# A two-helix minibinder against an SMI1/KNR4 family protein

The starting design is a 75-residue minibinder whose two helices lie against an SMI1/KNR4 family protein from Undibacterium sp.

Target: MNSSARARPSTAFQPFNPEGFFFVRTSKKMTSRQISDKIICRIVINPRFRILSNPSKEATMLQHLNAIKQIFSDKNALELMQLNPGASEEELLELERHLGVTLPADFKEYLSVHNGQQGQDGMIFNEPLLSIEQIKDEWTTWYEIGEDGTMNDDCAEFMSANPVGHVKPMYTNPKWIPFTHDGGGNHIGIDLDPDVKGTLGQVIIFGRDEDEKSVMATSFTEFLATVVHHLKNQVDG

Starting binder: DRRRRRERLRRILRFLLYKLEQYAIFLRRYLERRRRDRDRDRDRNSYYNRRINRRFYEQMRKTLRQIEEVVRALA

Predicted complex (target, then binder):
Amino acid sequence: MNSSARARPSTAFQPFNPEGFFFVRTSKKMTSRQISDKIICRIVINPRFRILSNPSKEATMLQHLNAIKQIFSDKNALELMQLNPGASEEELLELERHLGVTLPADFKEYLSVHNGQQGQDGMIFNEPLLSIEQIKDEWTTWYEIGEDGTMNDDCAEFMSANPVGHVKPMYTNPKWIPFTHDGGGNHIGIDLDPDVKGTLGQVIIFGRDEDEKSVMATSFTEFLATVVHHLKNQVDG
Amino acid sequence: DRRRRRERLRRILRFLLYKLEQYAIFLRRYLERRRRDRDRDRDRNSYYNRRINRRFYEQMRKTLRQIEEVVRALA
């Protein structure tokens, strides 16, 4: 049992980065050449294809959300998710006041359709979507943990970012807004304080075991697109 | 050298002790949430709650073994 003492803690105890995350990121960021070749092949094989040039650019957050719901409905699993009704505009404003931030419009639109889920089975990479009250609870816990800066100072050498320069390699950051949980302090969330190469509103993985902070998508809408892709591949696999 | 190695091991130990503290904080909040849930039958027997409890124990045991290894290396 002494074999793990020789490596960096973050490397030896790598935050879980399941193959689904690598697969989702890789399939989303496959070379443009690979994507183009597939489009050209479909056009040649099926001359009735007319428009393949804009599908991802025209898809909205709501279209992706509805695609996710349809996939679960096709499996007779949507009711088990127990998606909540949408939050009111007043609840969304109060959330922003509590967090001290302005949330991305697409994320607020999502919460206005469904205020997280009450269901016990995780809809997003097996993690439940947090309601507004749960977002505030998880955020407040992390805010209190990081409040005086000591934790961040002591842990900084063990933190890393993927990709480097896109997300700040910090243990905690009050500008990271969780929207899922695994029950143990690990989250997928909105990053409102990206590093110099990152994107405001990008979706990241962070938390107690996520020593490597990873960018999953450049927006909540893009993140839902990766979830759709993951769910379709998981069904076909 | 040996002094730099021991200083690094002590910083690793502090980091692991922080992780233990976080396990306790999140476990306590999880247990408090369960106690206040209005639908006690759902919470008491849910597959999700049983899965969460097992994950807490497994992650805590992993962190404790890592601490043991570091302490042994510091001895």
């Amino acid at each position: 049992m002494n074999s793990s003492a020789r490596a960096r803690p973050s490397t030896a105890f790598q935050p879980f980065n399941p193959e689904g995350f690598f697969f989702v990121r890789t399939s989303k960021k496959m070379t443009s050449r690979q994507i183009s070749d597939k489009i050209i092949c479909r056009i040649v094989i099926n001359p009735r294809f007319r428009i393949l040039s804009n599908p991802s650019k025209e898809a909205t957050m709501l279209q992706h959300l509805n695609a996710i719901k349809q996939i679960f409905s096709d499996k007779n699993a949507l009711e088990l998710m127990q998606l909540n009704p949408g939050a009111s505009e007043e609840e969304l404003l109060e959330l922003e006041r509590h967090l001290g931030v302005t949330l991305p419009a697409d994320f607020k639109e999502y919460l206005s359709v469904h205020n997280g889920q009450q269901g016990q089975d995780g809809m997003i990479f097996n993690e439940p979507l947090l309601s507004i009250e749960q977002i505030k609870d998880e955020w407040t816990t992390w805010y209190e943990i990081g409040e005086d800066g000591t934790m961040n100072d002591d842990c900084a050498e063990f933190m890393s970012a993927n990709p480097v320069g896109h997300v700040k390699p910090m243990y905690t950051n009050p500008k990271w807004i969780p929207f899922t949980h695994d029950g143990g302090g690990n989250h997928i969330g909105i990053d409102l304080d990206p590093d110099v190469k990152g994107t405001l509103g990008q979706v990241i993985i962070f938390g107690r075991d996520e020593d490597e902070k990873s960018v999953m998508a450049t927006s909540f809408t893009e993140f839902l697109a990766t979830v759709v892709h993951h769910l379709k591949n998981q069904v076909d696999g | 050298d040996r002094r730099r190695r021991r200083e690094r091991l002590r910083r690793i130990l502090r980091f692991l002790l922080y992780k233990l503290e976080q396990y306790a904080i999140f476990l306590r909040r999880y247990l408090e949430r369960r106690r206040r849930d209005r639908d006690r039958d759902r919470d008491r027997n849910s597959y999700y709650n049983r899965r969460i409890n097992r994950r807490f124990y497994e992650q805590m045991r992993k962190t404790l073994r890592q601490i043991e290894e570091v302490v042994r290396a510091l001895a």

The first helix makes most of the contacts, running along the target's helical surface from Phe158 to Asp137. The second reaches target loops around Gln120, Gly183 and Asp209. All structures and outcomes here are computed predictions, untested by experiment. Each design is built on and compared with the template, the best binder so far.

## The Phe158 patch

We begin with Phe15 to Lys, replacing a ring that rests against the target's Cys155, Phe158, Met159 and Asp211. Predicted affinity falls sharply. No reliable pose emerges, probably because a charged amine suits this largely hydrophobic patch poorly.

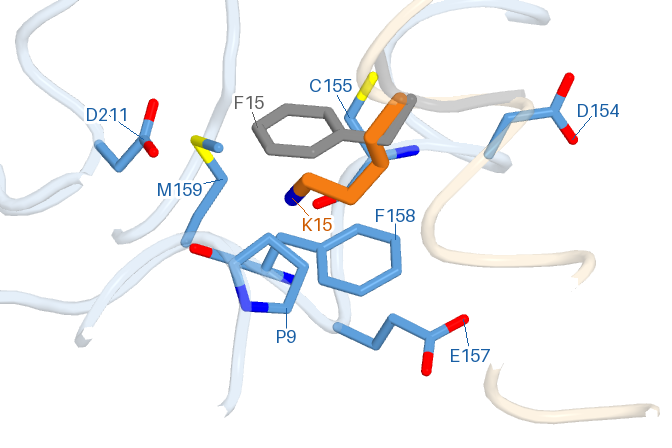
Phe15 to Lys, overlaid on the earlier pose near target Cys155, Phe158 and Met159, with the old side chain gray, the new orange and target residues blue. Only one of the repeated predictions is pictured each time, with dashes for its possible hydrogen bonds; the discussion ignores those that don't recur across predictions.

Arg8 to Tyr changes a residue with no consistent target partner. The predicted outcome is a gain in binding. The pose shifts and the tyrosine meets the target's Glu19 and Phe158, plausibly extending the aromatic packing. This becomes the template.

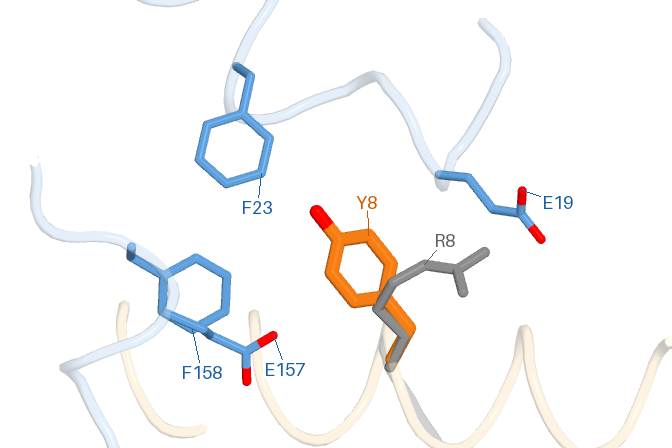
Arg8 to Tyr near target Glu19 and Phe158, with the old binder overlaid on the new pose.

## The central surface and neighboring loops

Gln22 to Val comes with Tyr48 to Phe. The glutamine touches target Ile145 and Arg208, the tyrosine Gln120 and Pro128. This variant is expected to bind better. Val22 adds the target's Trp142 and Met151, nonpolar neighbors that should suit it, while Phe48 keeps only Gln120. Either edit could be responsible, and both enter the template.

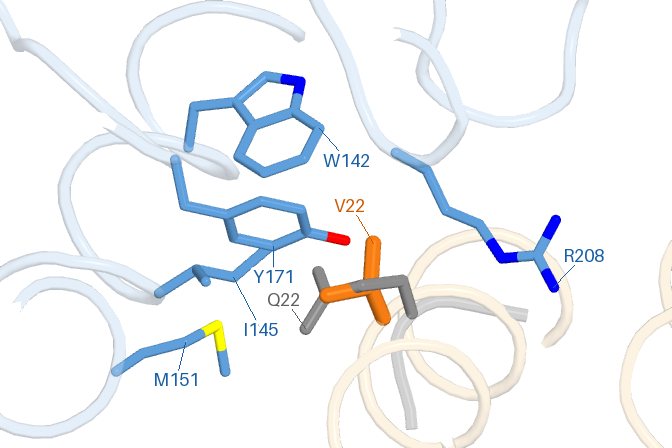
Gln22 to Val among target Trp142, Ile145, Met151 and Arg208.

Arg55 to Asp reverses a charge lying against the target's Ser32 and Asp182. Predicted affinity stays where it was. The aspartate sits near the like-charged Asp182 without evident cost, suggesting that the arginine contributes little. The template stands.

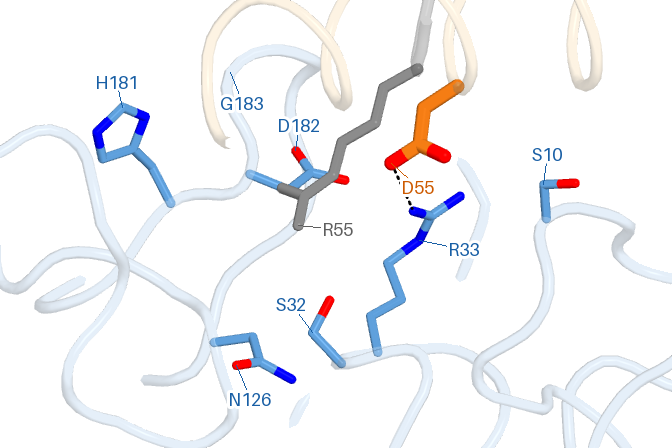
Arg55 to Asp near target Ser32 and Asp182.

The next design combines Ile12 to Met, Phe15 to Leu, Arg29 to Asn and Arg72 to Ile. On the target, Ile12 touches Phe158, Phe15 covers its patch (now including Tyr171), and Arg29 engages Asp137, Glu138 and Thr141; Arg72 has no regular partner. The computed outcome is no real change. Met12 keeps Phe158, Leu15 keeps Cys155 and Phe158, and Asn29 still hydrogen-bonds to Thr141. A smaller hydrophobe seems tolerable at 15, though new contacts elsewhere may compensate. None is kept.

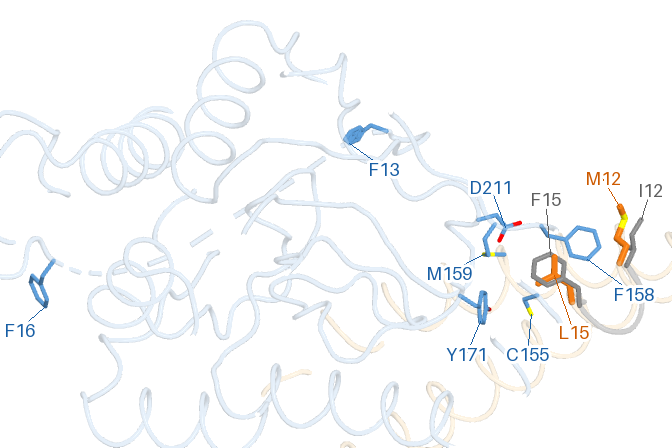
Phe15 to Leu and Ile12 to Met near target Cys155, Phe158 and Met159.

Arg29 to His is joined by Arg55 to Asn, Phe56 to His and Lys62 to Tyr. Besides the two arginines' contacts, this alters Phe56's packing on target Gly183 and Gly184, and a lysine close to target Arg33. The binder is expected to bind just as well. His29 only grazes Thr141 and Asn55 disengages, but His56 hydrogen-bonds to the glycine backbones and Tyr62 meets the target's Lys29. Gains may offset losses, and the template is unchanged.

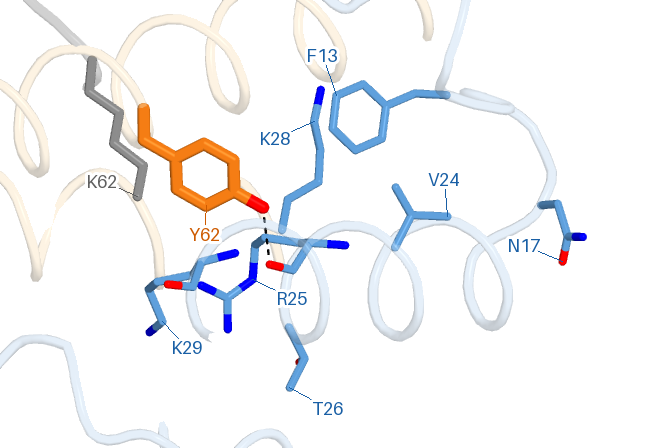
Lys62 to Tyr near target Arg25, Lys28 and Lys29.

With Arg29 to Lys alone, facing target Asp137, Glu138 and Thr141, predicted affinity holds steady. Lysine forms salt bridges with both acids and keeps the threonine hydrogen bond, so either cation appears to serve. Arginine stays for now.

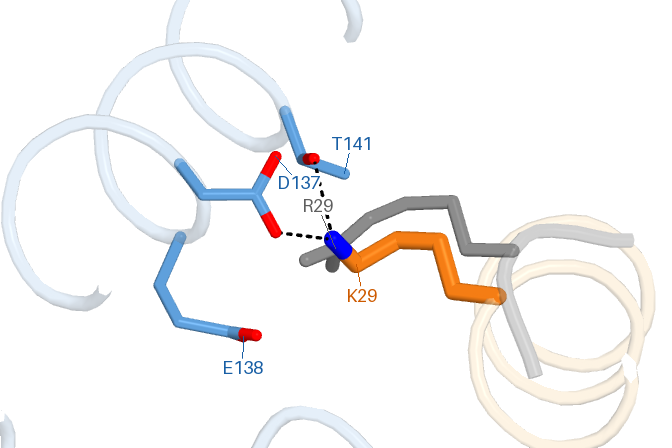
Arg29 to Lys beside target Asp137, Glu138 and Thr141.

## The second helix and the edges of the site

Glu58 to Trp and Glu69 to Ile replace one residue that brushes target Thr31 and another with no stable contact. The predicted outcome is essentially unchanged binding. Neither hydrophobe finds a lasting partner, which probably explains it, and neither is retained.

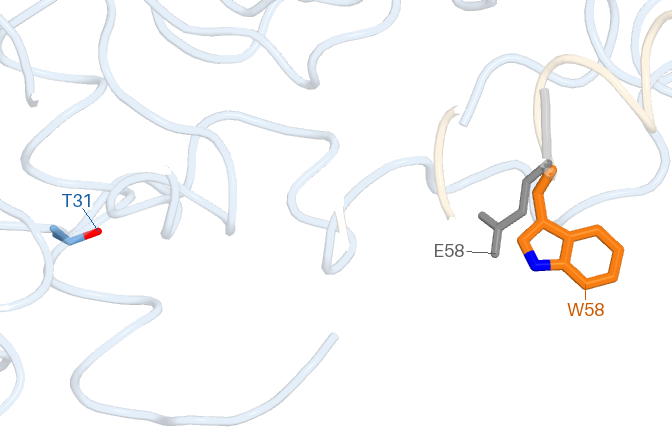
Glu58 to Trp near target Thr31.

Next come Val22 to Met, Phe48 to Trp, Gln59 to Tyr and Arg72 to Asp. Val22 sits by target Trp142, Phe48 on Gln120, and Gln59 hydrogen-bonds to Asp209; Arg72 is free. This variant is expected to bind less well. Met22 trades Trp142 for Tyr171, Trp48 moves to Pro128, and Tyr59 touches Asp209 without the hydrogen bond. The extra bulk may fit poorly, but no single edit can be blamed. The template stands.

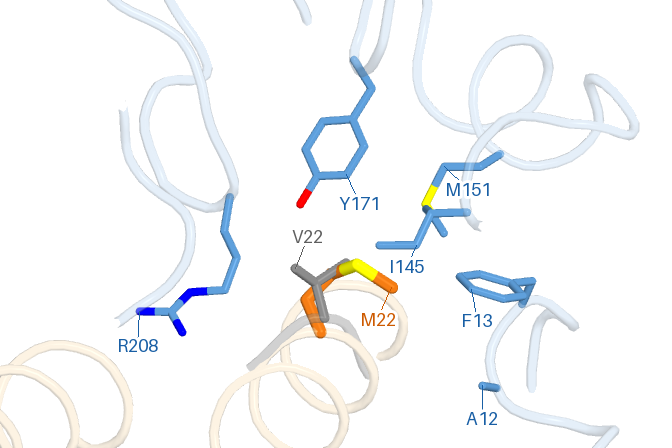
Val22 to Met near target Ile145, Met151, Tyr171 and Arg208, with the old binder overlaid on the new pose.

Another design makes Ile25 to Thr, Tyr47 to Arg, Gln59 to Ala and Glu69 to Ser. The first three respectively touch target Ile145, skim Asp121 and bond to Asp209; Glu69 is unengaged. Predicted affinity stays level. Thr25 and Arg47 keep those partners, Ser69 grazes target Phe16, and Ala59's backbone bonds to Arg208. The binder adopts a different pose, making individual effects hard to read, and nothing carries forward.

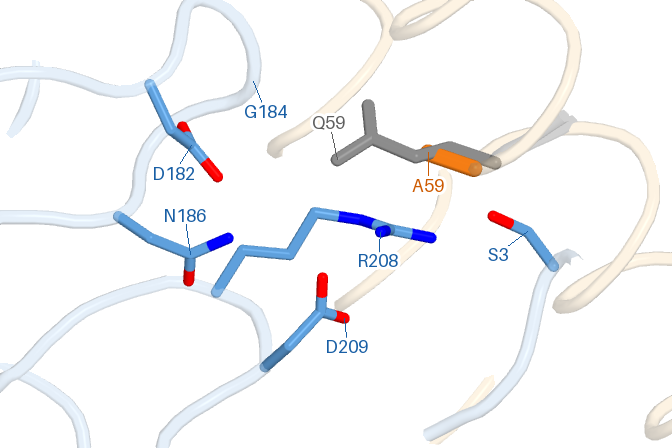
Gln59 to Ala near target Arg208 and Asp209.

Glu58 to Arg flips the charge at the fringe, by target Thr31. The computed outcome is no appreciable change. Arginine finds no consistent partner, so charge seems unimportant here, and glutamate remains.

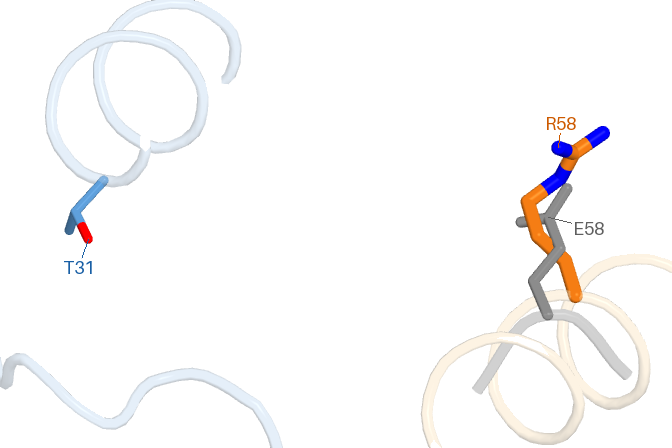
Glu58 to Arg near target Thr31.

## The Asp154 helix and the Arg208 loop

Tyr18 to Trp enlarges a ring that lies on target Met151, Asp154 and Cys155 and hydrogen-bonds to Asp154. This variant is expected to bind about equally well. The indole keeps all this and adds Thr150, but binder residues 15, 22 and 29 shed contacts, perhaps cancelling the benefit. The template stays.

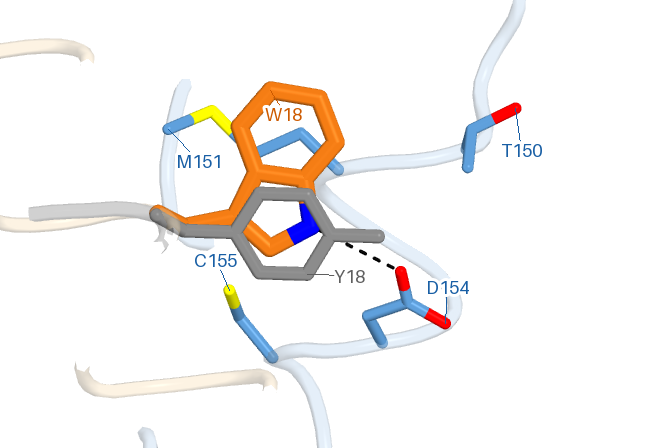
Tyr18 to Trp against target Thr150, Met151, Asp154 and Cys155.

Now Tyr18 to Trp, Arg29 to Lys and Arg55 to Asp return together, with Gln59 to Lys. The old residues face target Asp154, Glu138, Asp182 and Asp209, respectively. Predicted affinity rises. Trp18 and Lys29 make the contacts they made singly, but Asp55 now forms a salt bridge with Arg208, and Lys59 with Asp209, although each also lies near a like charge. The binder's Lys19 gains hydrogen bonds to Tyr171 and the Arg208 backbone.

The first three edits are neutral alone, so complementary charge pairing on this loop is an attractive explanation. Lys59 is not tested by itself, however, and the gain belongs to the set. All four enter the template.

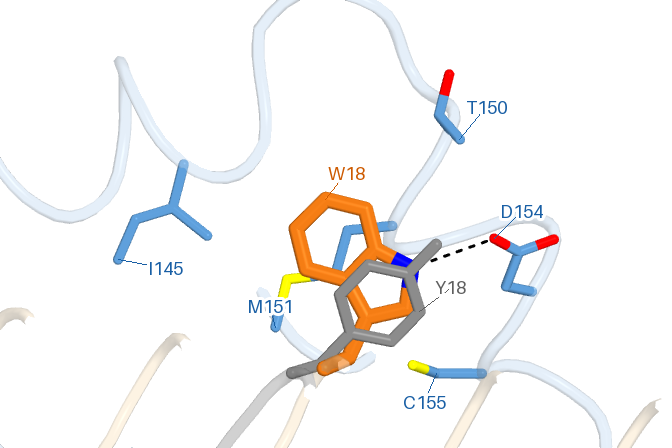
Tyr18 to Trp near target Ile145, Thr150, Met151 and Asp154.

## Around Trp142 and the glycine loop

Trp18 to Tyr, Lys29 to Arg and Lys59 to Gln undo three of those edits, alongside Phe26 to Leu. Phe26 lies against target Thr141, Trp142, Gly184 and Gly185. The predicted outcome is a loss of binding. Leu26 leaves that site for Arg208, Tyr18 gives up Thr150, and the salt bridges at 29 and 59 disappear. Losing the flat ring may matter, but the reversions confound it. The template is retained.

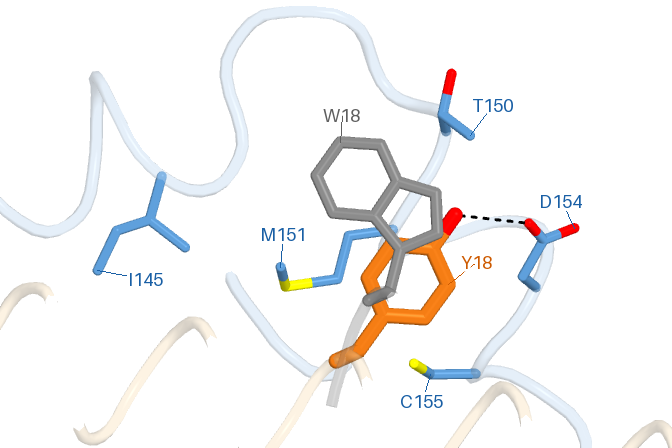
Trp18 to Tyr near target Thr150, Met151 and Asp154.

Phe26 to Asn is combined with Arg11 to Met, Lys19 to Arg and Tyr47 to Leu. Besides Phe26's packing, the template has Arg11 paired with target Glu157, Lys19 engaging Tyr171, Arg208 and Asp211, and Tyr47 brushing Ser32. This variant is expected to bind far less well and is dropped. It has no dependable pose to inspect. Removing both an aromatic contact and a salt bridge is a plausible cause, though the edits cannot be separated.

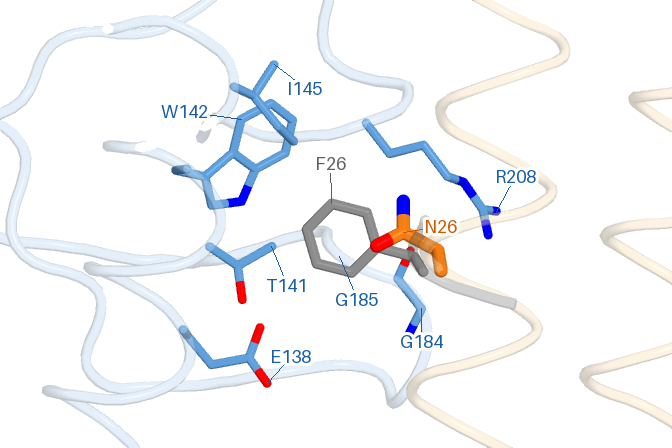
Phe26 to Asn, overlaid on the earlier pose near target Thr141, Trp142, Gly184 and Gly185.

## The binder's loop and periphery

With Arg42 to Asn, at a loop position lacking stable target contact, predicted affinity is much the same. Asparagine is equally detached, and contacts gained elsewhere bring no evident benefit. It is not adopted.

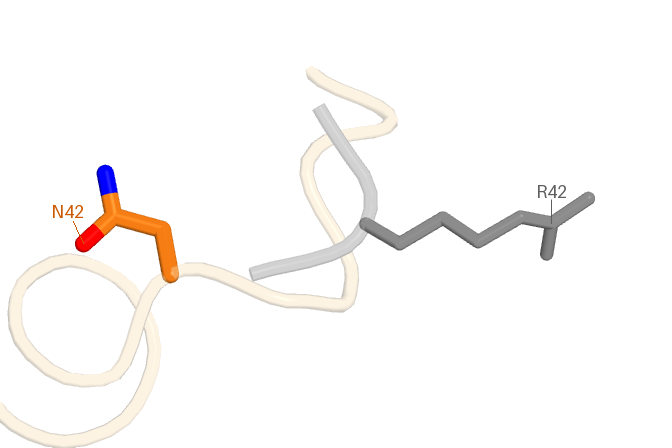
Arg42 to Asn, with the old binder overlaid on the new pose and no target residue near enough to draw.

Glu58 to Arg is tried on this template, where the glutamate has no regular partner. The computed outcome is again no real change. Arginine also stays unengaged, as befits a peripheral position, and the template stands.

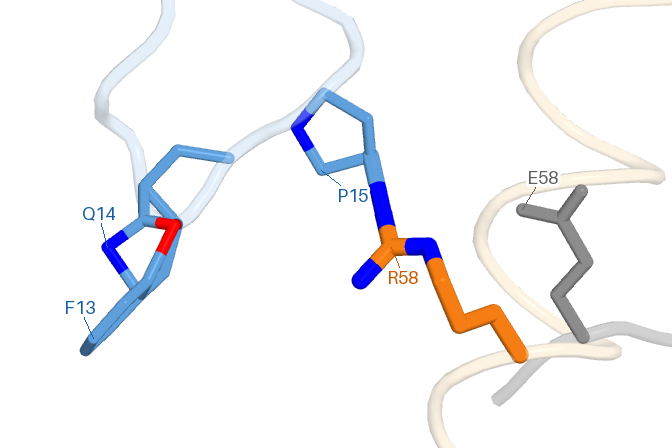
Glu58 to Arg near target Phe13, Gln14 and Pro15.

## What the target wants

The best design carries Tyr8, Trp18, Val22, Lys29, Phe48, Asp55 and Lys59. It has a confidently modelled interface and is predicted to bind far better than the start.

Final binder: DRRRRREYLRRILRFLLWKLEVYAIFLRKYLERRRRDRDRDRDRNSYFNRRINRDFYEKMRKTLRQIEEVVRALA

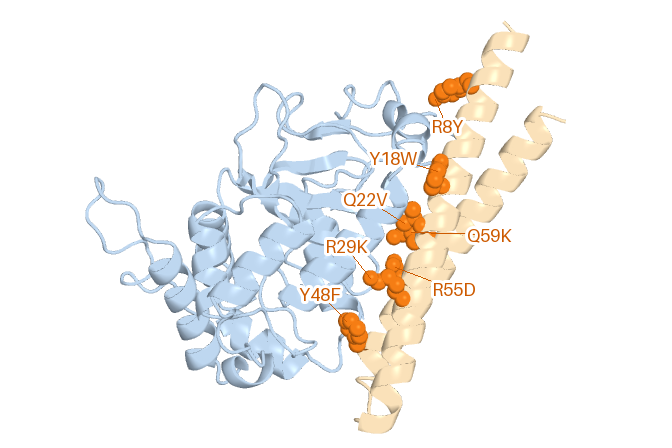
The final complex, with the target pale blue, the binder pale orange and side chains that differ from the start as orange spheres.

The predictions favor a hydrophobic face along the first helix: tyrosine at 8 and nonpolar residues at 12 and 15 around target Phe158, and an aromatic hydrogen-bond donor at 18 over Asp154. Compact valine at 22 and phenylalanine at 26 suit the Trp142 region, with phenylalanine at 48 against Gln120, though these preferences rest on combined edits.

Around that face, the favored design places binder cations at 11, 14, 19 and 29 against target acids, and presents Asp55 and Lys59 to the target's Arg208 and Asp209. The clearest thing to avoid is lysine at 15. Replacing Phe26 and enlarging 22, 48 and 59 together also warrant caution, while the edits tried at 42, 58 and 69 offer no predicted gain.